The nanobody covers a patch of the ribosome maturation factor RimP, from a Marinimicrobia bacterium, where helix, loop and strand residues meet. Aromatic and aliphatic side chains make up much of this surface, with several acidic ones alongside. The structures and binding outcomes described here are all computed, with no affinity measurement behind them.

The target sequence: MDTLKQKISDLIPEHMVLLDCVEFASQSRVKIVVDGKIPVDLSTTTTIARNVRDSGLLDSIYPQGFQLEVTSPGVDAPLIHPIQFEKNIGKRIRLKMWGDSELIQVEICNVSEKGFDGKLVNGHKDIFQFDEIESAKVEIKF

The starting nanobody, numbered sequentially along its chain: QVQLVESGGGLVQVGGSLRLSCVVSGSIGPFYTIGWYRQAPGKRREMVADISAGWDTKYAGSVKGRFTISRDNAKKTSYLQMNNVKPEDTGVYYCRLSRRGEYWGQGTQVTVSS

Each trial alters the parent, meaning the best design so far, and every change is on the binder.

Trial 1 makes S27R in CDR1 and G54S in CDR2. S27 rests on target W98, and G54 has a backbone hydrogen bond to target H81. The pair is predicted to be beneficial and becomes the parent. R27 stays on the tryptophan and forms a salt bridge with target E134, although it also approaches the like charge of target K96. S54 keeps the hydrogen bond and adds contact with target P82. Either addition could explain the gain.

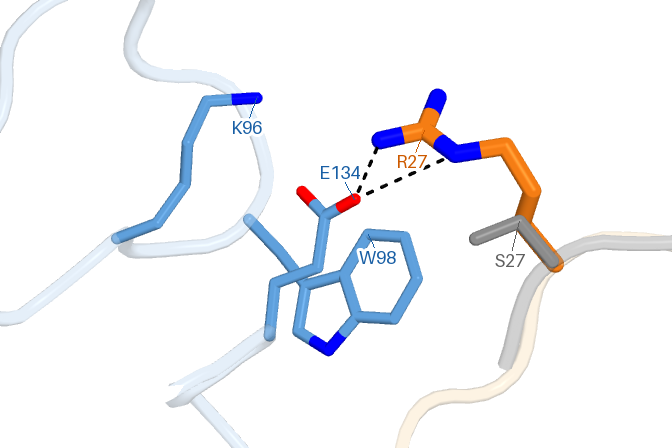
S27R beside target K96, W98 and E134, with the old side chain gray, the new one orange and the target's residues blue. Here and below, any dashes link polar atoms that lie close in one sampled model; the discussion ignores those that don't recur across predictions.

Trial 2 is A53F, at a CDR2 alanine that only grazes target P82. Predicted binding is improved, and F53 is carried forward. The ring lies against target P82 and F130, probably burying nonpolar surface that a methyl group cannot reach.

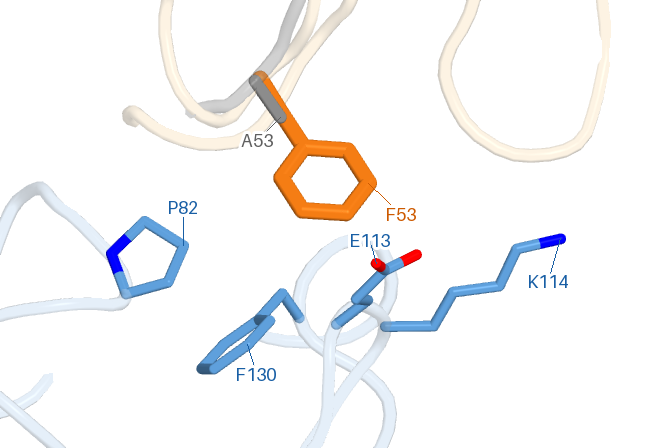
A53F with target P82 and F130.

Trial 3 is the reversion R27S. In this parent the arginine leans on target W98 without its earlier salt bridge. The change is predicted to be neutral, so the parent keeps R27. Serine meets the same tryptophan, which suggests that neither length nor positive charge matters much here.

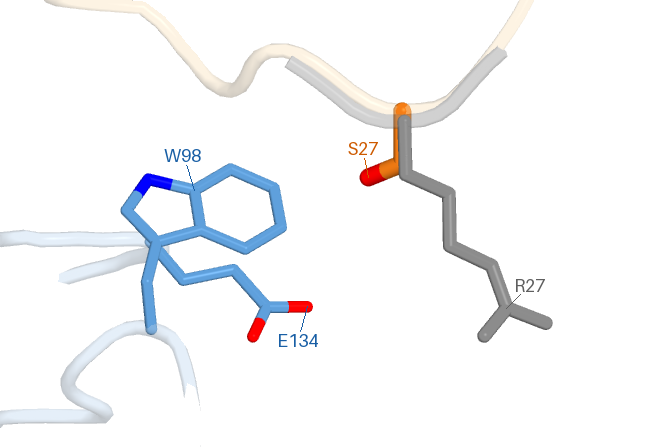
R27S next to target W98 and E134.

Trial 4 combines R27S, I28F, F31Y and F53Y. R27 contacts target W98, which I28 brushes. F31 nestles among target I80, H81, P82, F85, F130 and I133, while F53 covers target P82 and F130. The variant underperforms badly in silico. It has no reliable placement on the target, so the cause is uncertain, though adding hydroxyls to two rings in nonpolar surroundings could be costly.

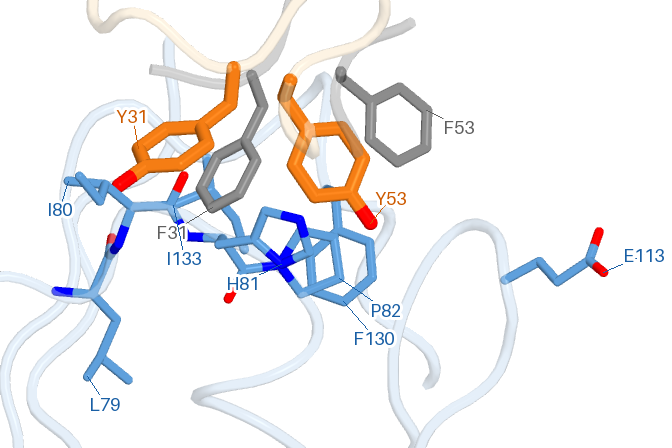
F31Y and F53Y laid onto the parent's pose, near target I80, P82, F130 and I133.

Trial 5 brings I28V, P30S, F31L and R100T. I28 skims target W98, P30 sits on target I80, F31 occupies its hydrophobic cluster, and R100 in CDR3 lies along target D131 and E132, forming a salt bridge with the latter. Predicted binding is sharply reduced, and no dependable complex emerges. Trimming nonpolar side chains while removing a charge pair may take away too much at once.

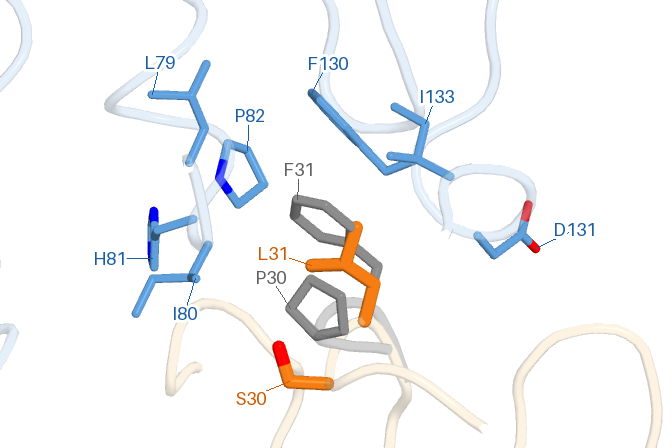
F31L and P30S overlaid on the parent's pose, with target I80, H81, F130 and I133.

Trial 6 pairs W55H with R100K. W55 in CDR2 spreads over target L19, I80 and H81, and R100 holds its salt bridge to target E132. This design is predicted to bind far worse, and its position on the target is uncertain. Lysine preserves the charge, whereas histidine offers much less nonpolar surface than tryptophan, so W55H looks the likelier cause, though it is not isolated.

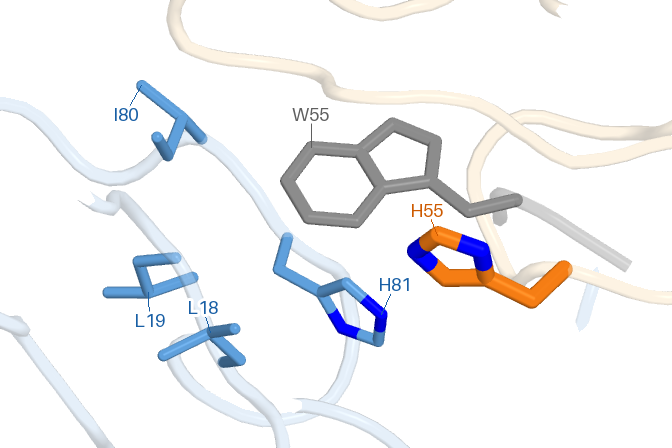
W55H with target L19, I80 and H81.

Trial 7 introduces I28S and G29K. Both original residues make glancing contact with target W98, and G29 also with target E134. Together the changes are predicted to be strongly deleterious, leaving no trustworthy pose. Such light contacts do not explain the loss. Perhaps the shape of CDR1 depends on the isoleucine, or on backbone angles that glycine adopts easily.

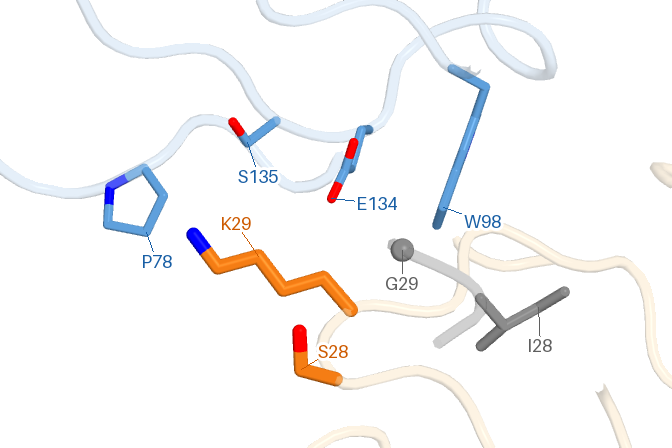
G29K and I28S placed on the parent's pose, beside target W98 and E134.

Trial 8 makes R27S, F53I, S54G and R100K. R27 touches target W98, F53 target P82 and F130, S54 target H81 and P82, and R100 target D131 and E132. The variant outperforms the parent in silico, and all four changes are carried forward. S27 and I53 keep their predecessors' partners, and G54 retains the backbone hydrogen bond to target H81. K100 gives up the salt bridge and gains a backbone hydrogen bond to target D131. Binder positions 31 and 54 both lose their packing against target P82. Isoleucine may fit more neatly, or the new hydrogen bond may help, but no single change can take the credit.

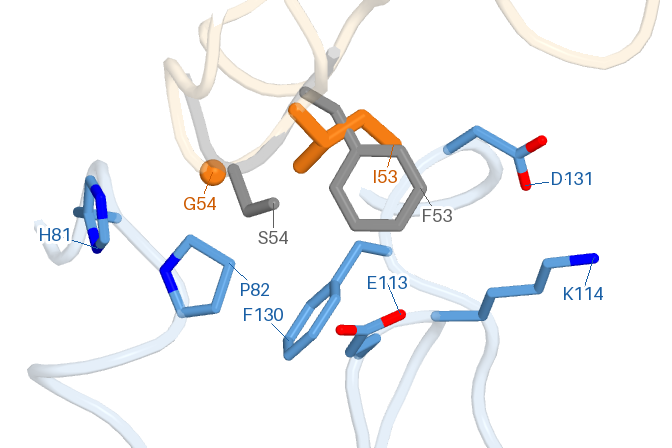
F53I and S54G with target H81, P82 and F130.

Trial 9 tries G29K, F31S, G54S and K100H. G29 lies lightly against target W98 and E134, F31 sits in its cluster, and G54 and K100 have backbone hydrogen bonds to target H81 and D131, respectively. Predicted binding falls steeply, with no well-defined complex. Losing the ring at position 31 is a plausible reason, although G29K has also accompanied a loss before.

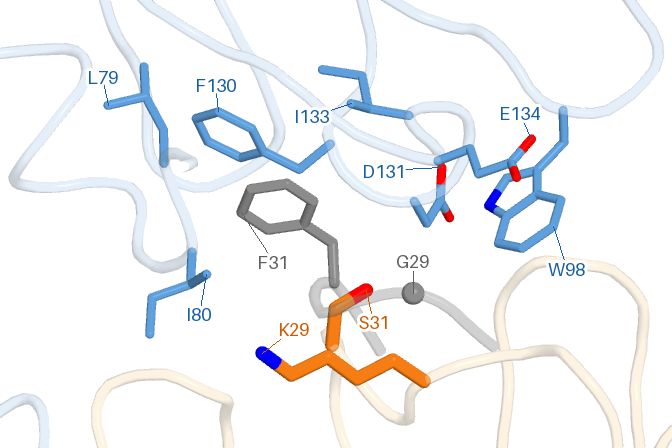
F31S and G29K laid onto the parent's pose, among target I80, W98, F130 and I133.

Trial 10 is R99E alone, at a CDR3 arginine that rests against target W98 and D131. The charge reversal is predicted to be highly deleterious, and the binder can no longer be placed with confidence. Glutamate would probably be repelled by the aspartate, and it is a poorer partner than arginine for an aromatic ring.

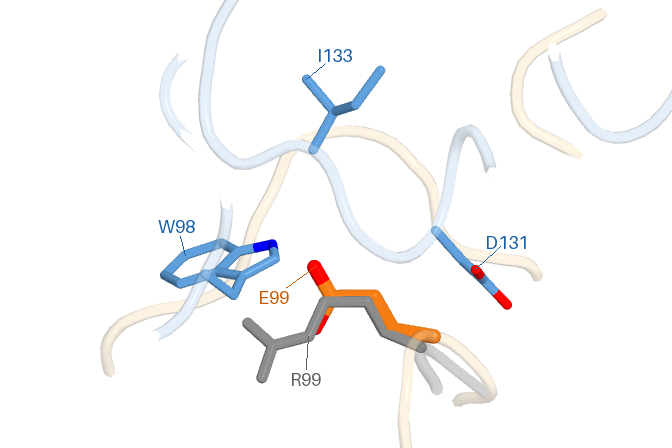
R99E overlaid on the parent's pose, near target W98 and D131.

Trial 11 adds a hydroxyl with F31Y, where the phenylalanine is surrounded by target I80, H81, F85, F130 and I133. The variant is predicted to bind much worse. Y31 keeps most of these neighbours and even forms a hydrogen bond to the backbone of target L79, but it loses target H81, and binder W55 comes away from target V17. The site seems to accommodate the hydroxyl only by shifting the binder, at a cost the new bond does not repay.

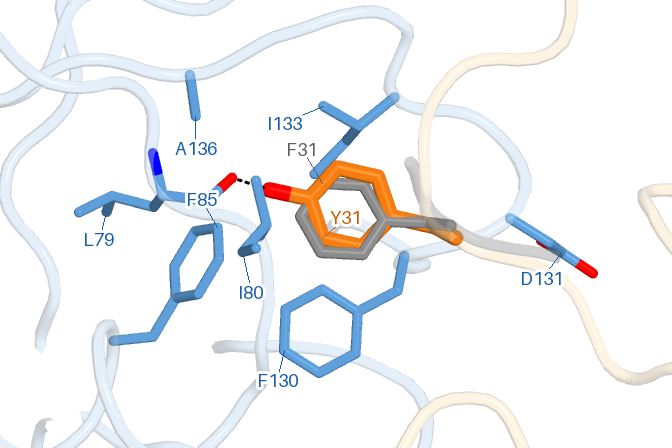
F31Y among target L79, I80, F85, F130 and I133.

Trial 12 combines T33R, I53Y, D56E and K100P. T33 and D56 have no persistent partner on the target, I53 covers target P82 and F130, and K100 bonds to target D131. In silico, the design underperforms by a wide margin. R33 and E56 still make no lasting contact, while Y53 keeps target F130 but trades target P82 for D131. P100 touches target W98, D131 and E132 without the hydrogen bond, as fits a residue with no backbone NH. Binder R99 also loses target D131, and binder F31 regains target P82. Disturbed contacts at positions 53 and 100 may both contribute.

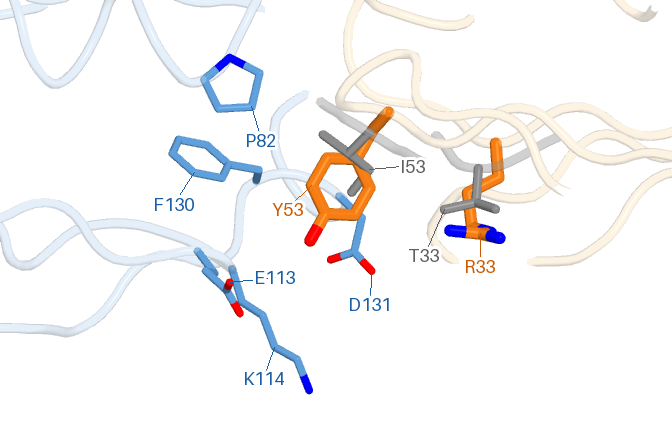
I53Y and T33R with target P82, F130 and D131.

Trial 13 makes S27R and G29Y, where S27 rests on target W98 and G29 just reaches target W98 and E134. Predicted binding is greatly reduced, and no convincing pose remains. Since earlier parents tolerate R27, suspicion falls on the bulky tyrosine, which may crowd or reshape the loop.

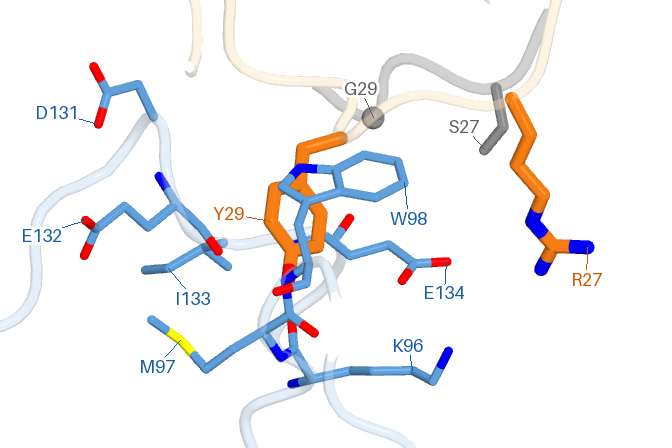
G29Y and S27R placed on the parent's pose, near target K96, W98 and E134.

Trial 14, S27Y, replaces that same serine on target W98. Predicted binding is essentially unchanged, and the parent keeps S27. Y27 contacts target W98 and E134 and forms a hydrogen bond to the glutamate's backbone. These extra interactions may do no more than offset the cost of desolvating and ordering the side chain.

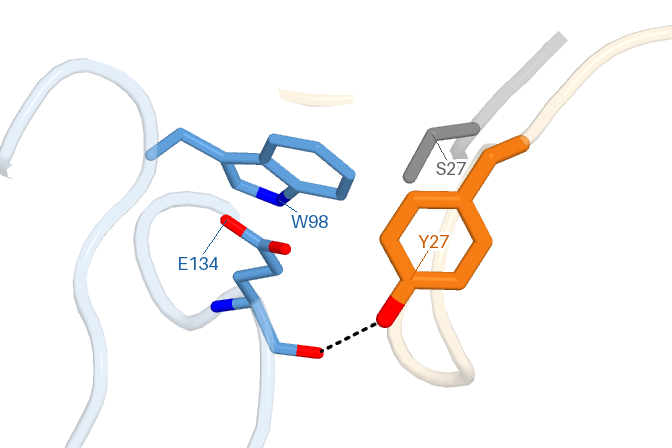
S27Y beside target W98 and E134.

Trial 15 is W55L, at the tryptophan that now spans target V17, L19, I80 and H81. It is predicted to be severely deleterious. L55 reaches only target H81, which binder F31 loses, and new packing of binder K100 on target D131 does not compensate. Hydrophobicity alone appears insufficient, since it probably takes the broad indole to bridge the target's strand and loop.

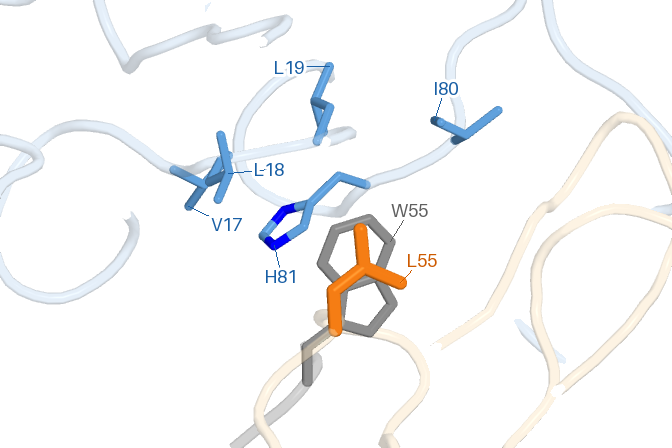
W55L with target V17, L19, I80 and H81.

Trial 16 brings G29H, P30F, I53L and R99T. G29 grazes target W98 and E134, P30 meets target I80, I53 target P82 and F130, and R99 target W98 and D131. The design is predicted to bind far worse and gives no reliable contacts to read. Replacing adjacent glycine and proline residues could reshape CDR1, and removing the arginine may add to the damage.

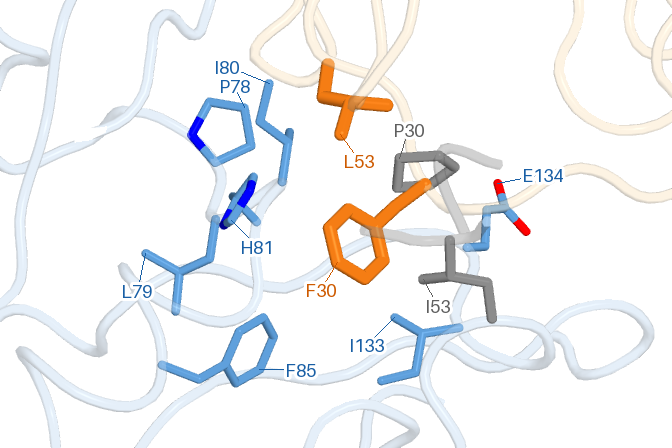
P30F and I53L with target I80, H81, F85 and I133.

The best design overall is the one from trial 8: QVQLVESGGGLVQVGGSLRLSCVVSGSIGPFYTIGWYRQAPGKRREMVADISIGWDTKYAGSVKGRFTISRDNAKKTSYLQMNNVKPEDTGVYYCRLSRKGEYWGQGTQVTVSS

It differs from the start only by A53I and R100K, yet is predicted to bind far better. Its interface is modelled with confidence and also includes a hydrogen bond from framework S70 to target D2.

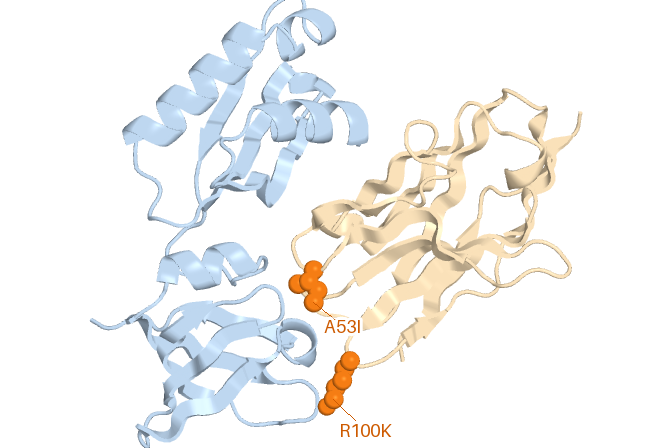
The final complex, with the target pale blue, the binder pale orange and the side chains changed by A53I and R100K as orange spheres.

The predictions favor a binder built around two aromatic residues: phenylalanine at 31, in the cluster around target I80, F85, F130 and I133, and tryptophan at 55, reaching across to target V17 and L19. They also favor a nonpolar side chain larger than alanine at 53, such as isoleucine or phenylalanine, over target P82 and F130. Near target D131 and E132, the best designs carry arginine at 99 and lysine or arginine at 100. Position 27 accepts serine, arginine or tyrosine about equally. The changes to avoid are a hydroxyl on the ring at 31, a smaller side chain at 55 and a negative charge at 99. Binder I28, G29 and P30 are also best left alone, although they are only ever changed in combinations.